The starting design was an antibody Fv that had no reliably predicted way of sitting on its target, a YokE-like PH domain-containing protein from Mammaliicoccus. All structures here, and all verdicts on binding, were computed rather than measured.

Target sequence: MDKFDEMYDKTDYSHMSVLYKTTALVTINEDCKGDCGLFINDMFIVILNKKCDESYFLVSLHNITQKNGFLSKKAILEFPIEEDKVTIDFSFAKDRDNFIDSLNGMIESIRQKHEEEIEKERQEEYKKRDKKNIKRNALICLTKN

Starting design: VH: QVQLQESGPGLVKPSETLSLTCTVSGFSVSSRALHWVRQAPGKGLEWLGVIRNGGITNYNTPFTSRLTISVDTSKNQFSLKLSSVTAADTAVYYCARAKGSPFDHWGQGTLVTVSS VL: EIVLTQSPDFQSVTPKEKVTITCRASQSVFTRLHWYQQKPDQSPKLLIKHVKVLHSGIPSRFSGSGSGTDFTLTINSLEAEDAATYYCQQSTDLPYTFGQGTKLEIK

Modelled complex:
């Protein structure tokens, strides 16, 4: 873990707080496979080893598939915009389950913050439009029943 | 060390096919989304298209009938062919690598002039 | 197609001053908005990715902000080598699109 922490500190994300970290056997492609550090910050999952420097925007995560083998507890992450599958193999189901819970928690937090910002923008747009159109729209609503 | 290098003819006659190759090093052409972007003299950047994992391509709308992007994994290269060129296709052509989604590495660019 | 509109098109600035360049998207791009620098006769160079994340090797005088449709590139204490054209780019929807560019000159 310490060698992966050093790698993270050299990334473009070093100013972003690490909210969850672990290690696992990762397979993405021929250039990125093996033991990796997995780091979740408030925007990305960052996957690091000597051959691998990948980052995925958390909100782009489409699907998580879980697979169990004899000594293998896998999480398969699908990122459709990048068209990548990230296969993460844990020795123990507890570690996989903790990772998935942390990942889902962060994604939900990001989505909630974004929805709150969009709603604030909608309320400001309605206030602007409502000052000019309120008499027309209100009359339409009252006449429907 | 990640590097991309464009190569191909600098002069192409109207109605012919512009053909360029990007040679990459420091990564596999199969591990990243690979893009072509062009810039007409004195103008802005125009995205042409991408080739991604599995040979999947997407082209900018004006180019869908004329543009082909392909990859040669044995040579670690990807290429652009633009058919039926006119003077409007005169530009500097860049190959670029996406990591995540931004273009983190660009070739040096090659000027292609369409002239009789 | 998402249209990106930069402002201003051109700006002449004294060294050490603060520079602000804006990029407005025709529809929300969430945080998939990136900034590039292009010096004369050179390739574009990634400055800032995902609105606010500085790319490797970029000086801390560069910063990005914004969300949704309105984005800003800021250069604190402009240096002479910052004379260049700056482009915003979105990667939310295909086709990917660039802003028209903002040319900075040094007085």
């Amino acid at each position: 873990m310490d060698k992966f922490d050093e790698m993270y500190d050299k990334t473009d994300y070093s100013h972003m707080s690490v909210l969850y970290k672990t290690t696992a056997l990762v397979t993405i492609n021929e250039d990125c496979k093996g033991d990796c550090g997995l780091f979740i910050n408030d925007m990305f999952i960052v996957i690091l080893n000597k051959k691998c420097d990948e980052s995925y925007f958390l909100v782009s995560l489409h699907n998580i598939t879980q697979k169990n083998g004899f000594l293998s507890k896998k999480a398969i992450l699908e990122f459709p915009i990048e068209e990548d599958k990230v296969t993460i193999d844990f020795s123990f189901a507890k570690d996989r389950d903790n990772f998935i819970d942390s990942l889902n928690g962060m994604i939900e937090s990001i989505r909630q913050k974004h929805e709150e910002e969009i709603e604030k923008e909608r309320q400001e747009e309605y206030k602007k439009r409502d000052k000019k159109n309120i008499k027309r729209n209100a009359l339409i609503c009252l006449t429907k029943n | 060390q990640v590097q991309l290098q464009e190569s191909g003819p600098g002069l192409v006659k109207p109605s012919e096919t512009l053909s360029l190759t990007c040679t990459v090093s420091g990564f596999s052409v199969s591990s990243r989304a690979l893009h072509w972007v062009r810039q007409a003299p004195g103008k802005g950047l125009e995205w042409l298209g991408v080739i991604r994992n599995g040979g999947i391509t997407n082209y900018n709308t004006p180019f869908t009938s004329r543009l082909t992007i392909s990859v040669d994994t044995s040579k670690n290269q990807f290429s652009l062919k633009l058919s039926s060129v006119t003077a409007a296709d005169t530009a500097v052509y860049y190959c670029a690598r996406a990591k995540g989604s931004p273009f983190d590495h660009w070739g040096q660019g090659t000027l292609v002039t369409v002239s009789s | 197609e998402i249209v990106l509109t930069q402002s201003p098109d051109f700006q002449s600035v004294t060294p050490k001053e603060k520079v602000t360049i804006t990029c407005r998207a025709s529809q929300s791009v969430f945080t998939r908005l990136h900034w590039y620098q292009q010096k004369p006769d050179q390739s574009p160079k990634l400055l800032i990715k995902h609105v606010k994340v500085l790319h490797s090797g970029i000086p801390s005088r560069f910063s990005g902000s914004g969300s949704g449709t309105d984005f800003t590139l800021t250069i604190n204490s402009l240096e002479a080598e910052d004379a260049a054209t700056y482009y915003c780019q979105q990667s939310t929807d295909l086709p990917y699109t660039f802003g028209q560019g903002t040319k900075l000159e040094i007085k």

Antibody residues carry H: for the heavy chain or L: for the light chain, and target residues have no prefix. Numbering runs sequentially along each chain. Each variant added one mutation to the baseline, the best design up to that point, and a mutation was carried forward only if it improved the ranking.

The first mutation, L:H55K in CDR-L2, was predicted to strengthen binding. The antibody now had a defined pose, in which the lysine formed a salt bridge with D12 in a target loop. Lysine holds a positive charge more dependably than histidine, which probably suited the aspartate, although the uncertain starting pose prevented a direct comparison of contacts. This variant became the baseline.

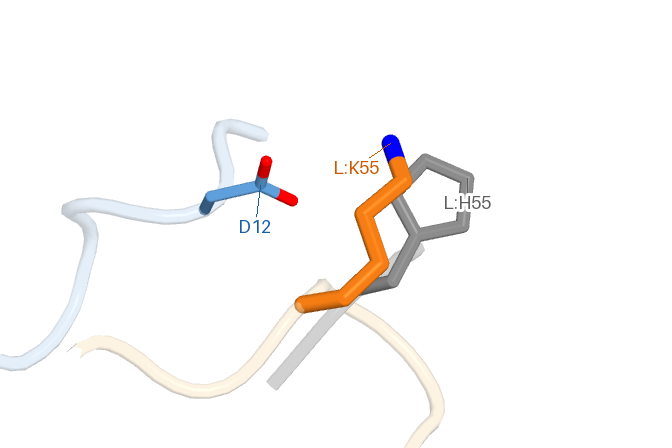
L:H55K is shown beside D12, with the old side chain in gray, the new one in orange and the target in blue. These views use one predicted model apiece and draw its polar contacts as dashes; the text goes by what most predictions agree on, which may be fewer bonds.

Next came H:R52E in CDR-H2, and the result was a looser predicted binder than the baseline. The arginine had rested against E83 and formed a salt bridge with it. Glutamate still touched E83, but it brought two negative charges together. Trading attraction for repulsion was the likely cost, and the arginine stayed.

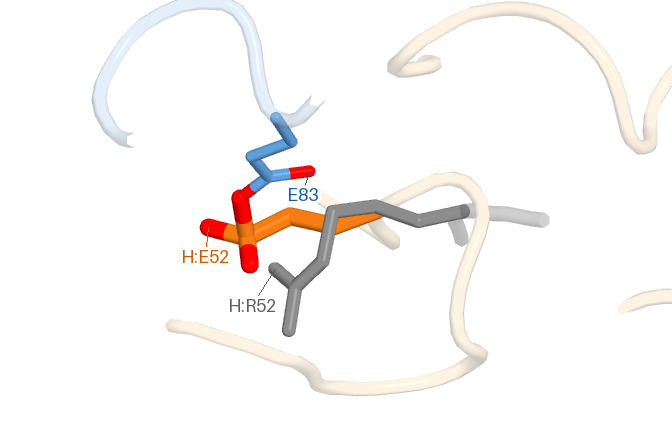
H:R52E is shown with the target's E83.

For the H:S28H variant, in CDR-H1, predicted affinity stayed about level. A backbone hydrogen bond to D31 gave way to a glancing contact, while L:R32 gained a salt bridge with E82 elsewhere. The two changes may have offset each other, or neither may have mattered much.

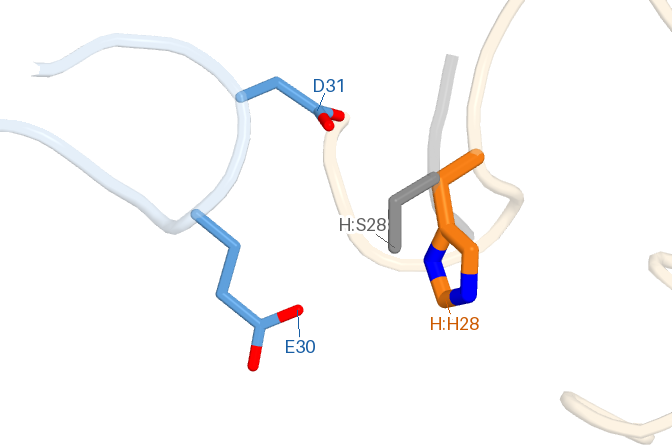
H:S28H appears alongside target residues E30 and D31.

With H:K99Q in CDR-H3, modelled binding persisted essentially unchanged. Lysine had engaged D53 twice, through a salt bridge and a hydrogen bond to its backbone. Neutral glutamine kept only the hydrogen bond, suggesting that the charge pair added little.

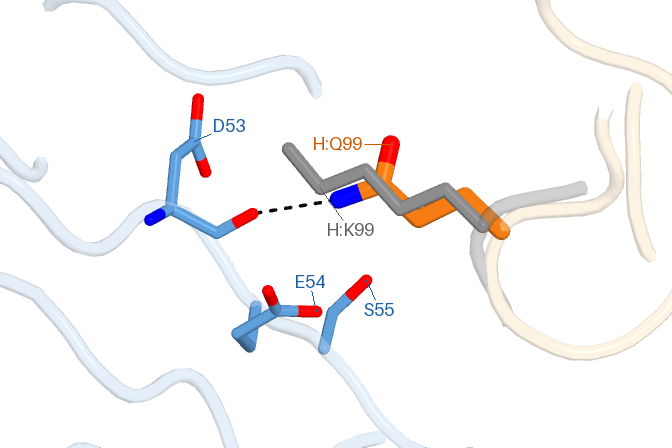
H:K99Q is drawn with target residues D53, E54 and S55.

H:K99N, at the same position, was also predicted to leave binding about where it was. Asparagine is one carbon shorter than glutamine, yet it still reached the backbone of D53. Once again, losing the salt bridge carried no evident penalty. Neither amide replaced the lysine in the baseline.

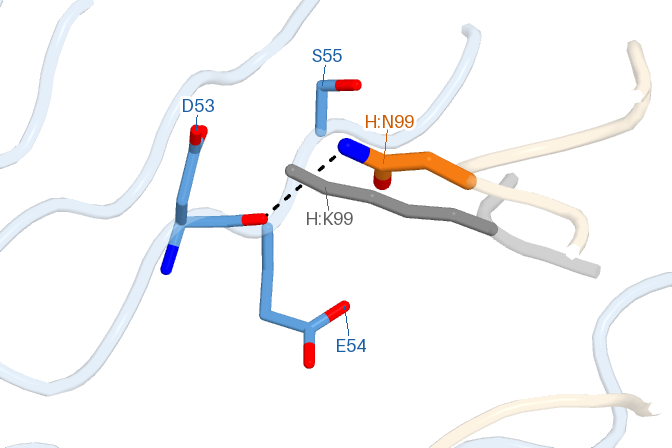
H:K99N is drawn with target residues D53, E54 and S55.

Back in CDR-H1, H:S30H gave a binder modelled as roughly as tight as the baseline. Serine had only grazed E30, and the larger histidine did no more. The position seemed to lie at the rim of the interface, where a ring could fit without finding anything to hold.

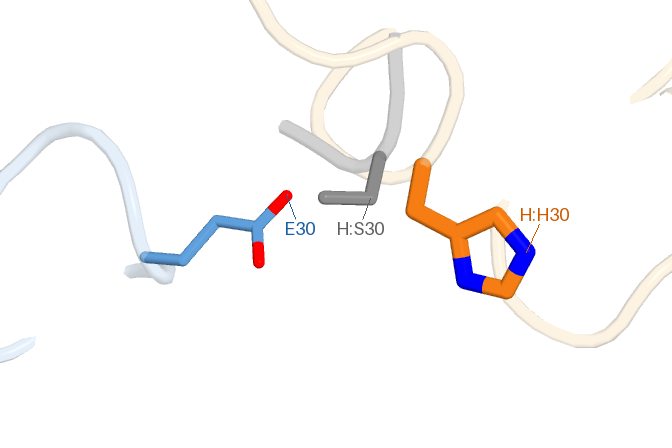
H:S30H is shown near the target's E30.

For H:R32Y, also in CDR-H1, computed affinity held steady. The arginine's salt bridge with E54, on a target strand, became a hydrogen bond from tyrosine. A neutral polar contact apparently served as well as the charged one.

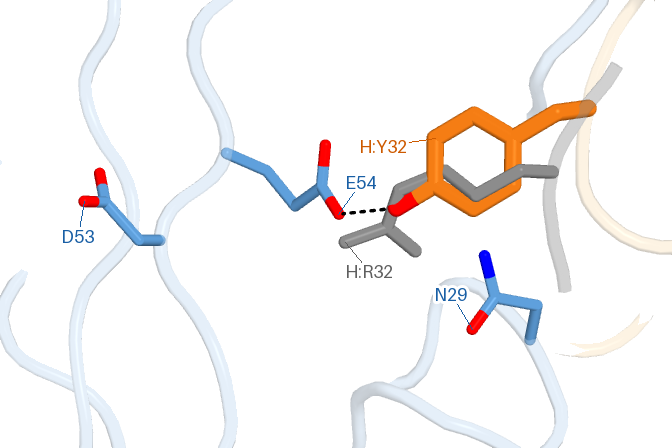
H:R32Y appears with target residues N29, D53 and E54.

With H:G100K in CDR-H3, predicted binding deteriorated. Glycine had only brushed S55 and E82. Lysine formed salt bridges with E54 and D84, pressed against S55, Y56 and E82, and hydrogen-bonded to Y56. These richer contacts did not explain the result. The loop may have needed glycine's flexibility, or stripping water from the lysine may have cost more than its new partners repaid. The glycine stayed.

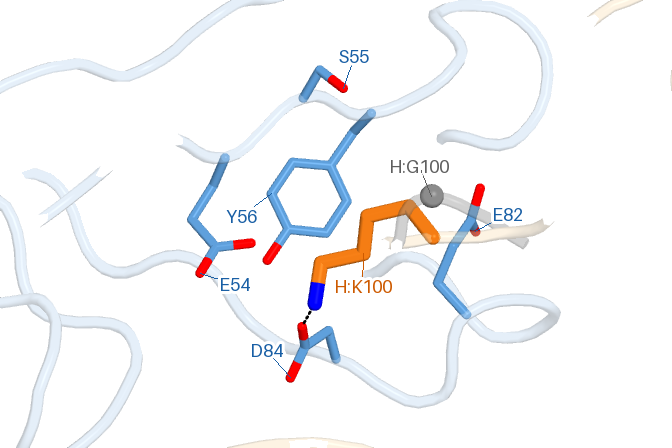
H:G100K is shown among target residues E54, S55, Y56, E82 and D84.

H:N53K in CDR-H2 was predicted to strengthen binding. Asparagine had no consistent partner, whereas lysine formed a salt bridge with D84, lay against E83 and made a backbone hydrogen bond to it. A long, positive side chain plausibly suited this run of acidic residues. The pose also shifted: L:K55 settled against D12, while H:S28 lost its backbone hydrogen bond to D31 and L:R32 lost its packing against I81. The gain may therefore have reflected the new fit as a whole. This variant became the baseline.

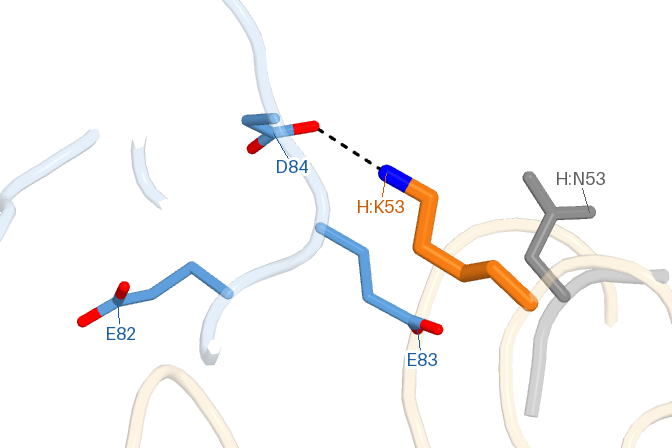
H:N53K is shown with target residues E82, E83 and D84, with the old binder laid onto the new pose.

The next variant carried L:S56E in CDR-L2, and its predicted binding was about as tight as the baseline's. Serine and glutamate both lay against D12 and made a backbone hydrogen bond to it, although L:K55 lost its packing there. A bond through the main chain can survive a change of side chain, which may explain why even an acid was tolerated beside an aspartate.

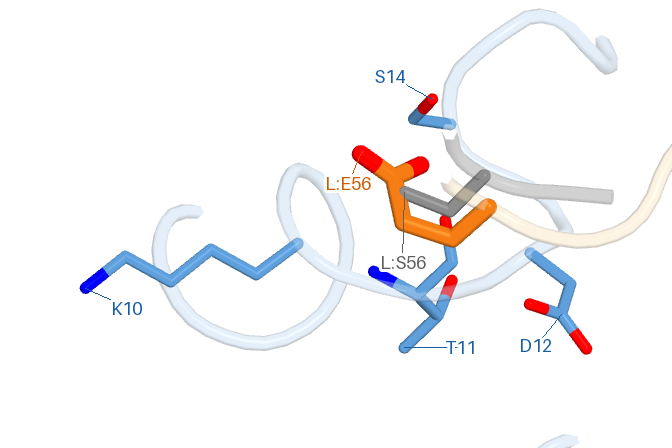
L:S56E appears with target residues K10, T11, D12 and S14.

For the L:F30S variant, in CDR-L1, predicted affinity fell. The phenylalanine ring had nestled against F57, V59 and H114, while serine made no lasting contact. The pose shifted, removing the backbone hydrogen bond from H:K53 to E83, the packing of L:H50 against M43 and the hydrogen bond from L:S67 to E117, though L:R32 regained I81. The ring probably anchored the antibody on a largely nonpolar patch that a small polar residue could not cover, and it remained in the baseline.

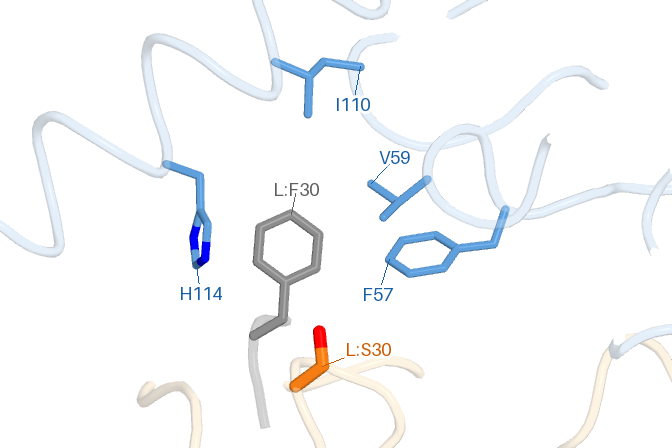
L:F30S is drawn with target residues F57, V59, I110 and H114.

With H:R32T, modelled binding remained much the same. The short threonine gave up the salt bridge with E54 and made no stable contact in its place. This went further than the tyrosine result, suggesting that contact with E54 from this position was dispensable altogether.

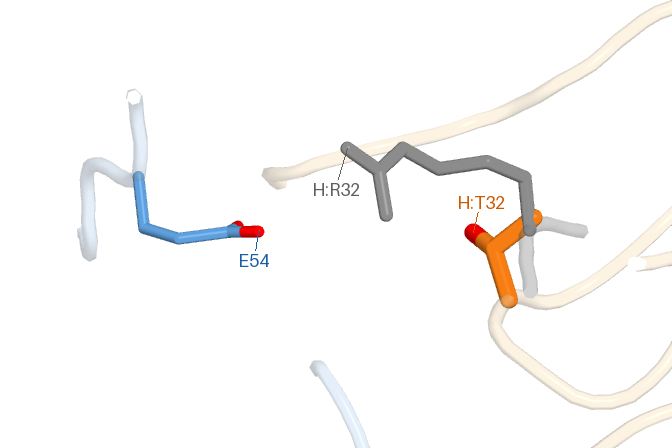
H:R32T is shown with the target's E54.

H:K99T was expected to leave binding about unchanged. Threonine lost both the salt bridge with D53 and the hydrogen bond to its backbone, which glutamine and asparagine had preserved. Even that bond seemed to contribute little, perhaps because water could satisfy the same groups.

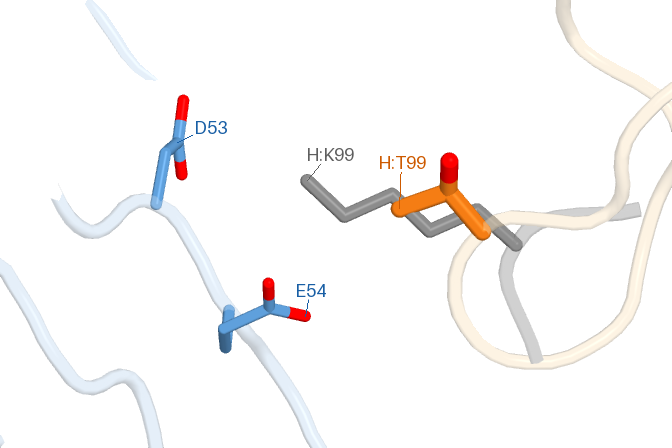
H:K99T appears beside target residues D53 and E54.

H:R32Y was then evaluated on the baseline containing H:K53, and again gave a binder of similar predicted strength. Tyrosine replaced the salt bridge with a hydrogen bond and some packing against E54, while L:S67 lost its hydrogen bond to E117. The ring's added contact brought no apparent net benefit.

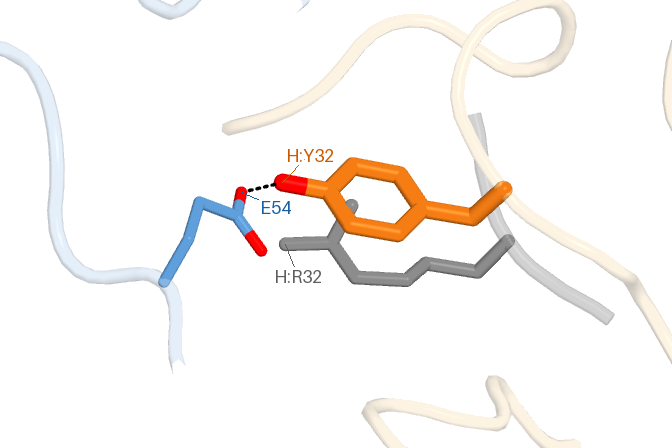
H:R32Y is drawn beside the target's E54.

For the H:G54S variant, in CDR-H2, predicted affinity rose sharply. Glycine had made no regular contact, but serine hydrogen-bonded to E83 through both backbone and side chain. Its neighbour H:K53 also gained a hydrogen bond to the backbone of E82. The small hydroxyl group probably helped fasten the loop to this acidic stretch, and replacing glycine may have steadied its shape. The gain came despite losses on the light chain: the packing of L:V53 against M43 and of L:K55 against D12, and the bond from L:S67 to E117. This variant became the baseline.

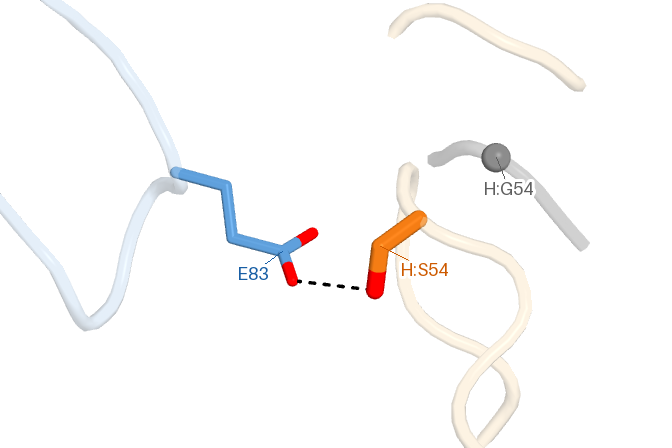
H:G54S is shown with the target's E83.

With H:R32P, computed binding worsened. The salt bridge with E54 disappeared, as did the hydrogen bond from H:K53 to the backbone of E82. Threonine had shed the same salt bridge harmlessly on an earlier baseline, so that loss alone was an unlikely cause. Proline restricts the backbone and lacks an amide hydrogen, and it may have disturbed CDR-H1 and the neighbouring loop. The arginine was retained.

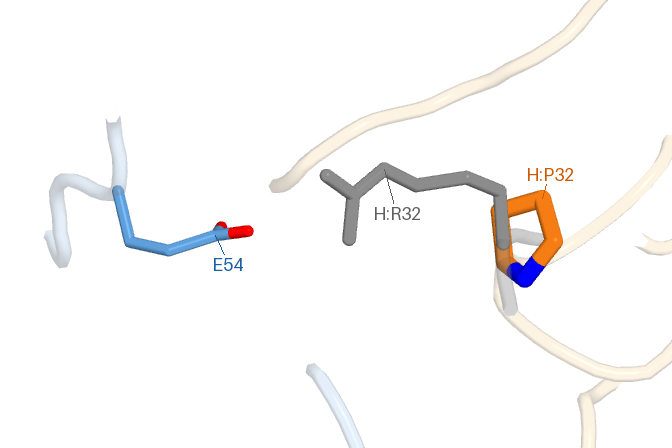
H:R32P appears with the target's E54.

L:T31K in CDR-L1 was predicted to strengthen binding. Threonine had only skimmed M43 and F57, whereas lysine lay against M43 and formed a salt bridge with E117 on a target helix. Both parts of the side chain seemed useful, the hydrocarbon stem for the methionine and the charged tip for the glutamate. Nearby, L:S28 gained a hydrogen bond to H114 and L:F30 gained packing against R111. The mutation was kept.

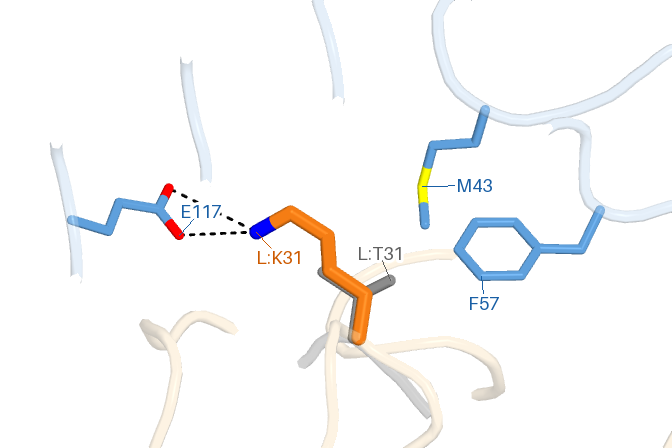
L:T31K is drawn with target residues M43, F57 and E117.

The best design overall combined L:H55K, H:N53K, H:G54S and L:T31K. It ranked far above the start and had a confidently predicted interface.

Final design: VH: QVQLQESGPGLVKPSETLSLTCTVSGFSVSSRALHWVRQAPGKGLEWLGVIRKSGITNYNTPFTSRLTISVDTSKNQFSLKLSSVTAADTAVYYCARAKGSPFDHWGQGTLVTVSS VL: EIVLTQSPDFQSVTPKEKVTITCRASQSVFKRLHWYQQKPDQSPKLLIKHVKVLKSGIPSRFSGSGSGTDFTLTINSLEAEDAATYYCQQSTDLPYTFGQGTKLEIK

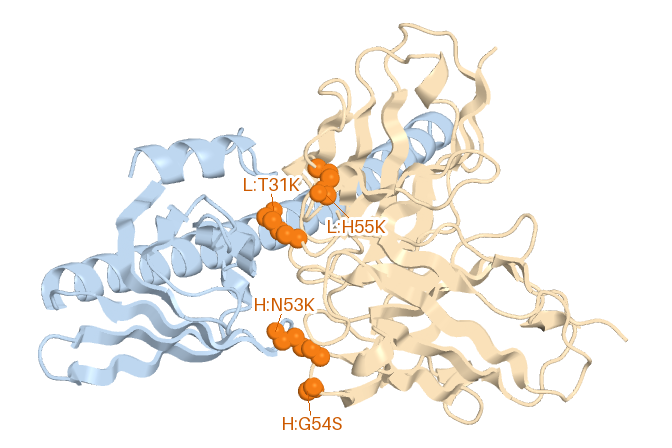
The final complex is shown with the target in pale blue, the binder in pale orange and the side chains that differ from the start as orange spheres.

Taken together, the predictions favored a binder that met the target's acidic patches with well-placed positive charges and hydrogen bonds. On the heavy chain, CDR-H2 mattered most, with arginine at H:52 against E83, lysine at H:53 reaching D84 and serine at H:54 bonding to E83. On the light chain, they favored lysines at L:55 for D12 and at L:31 for E117 and M43, along with an aromatic ring at L:30, which ended up against V59, I110, R111 and H114. Other modelled contacts, including L:K49 with D12 and Y13, L:H50 with M43, F44 and F57, and L:K52 with D42, were never tested by mutation.

The predictions were largely indifferent to the substitutions tried at H:28, H:30, H:99 and L:56, and to tyrosine or threonine at H:32, so a visible salt bridge was not always a valuable one. What they argued against was an acid at H:52 facing E83, a small polar residue in place of the L:30 ring, proline at H:32, and lysine in place of the glycine at H:100, however attractive its contacts looked.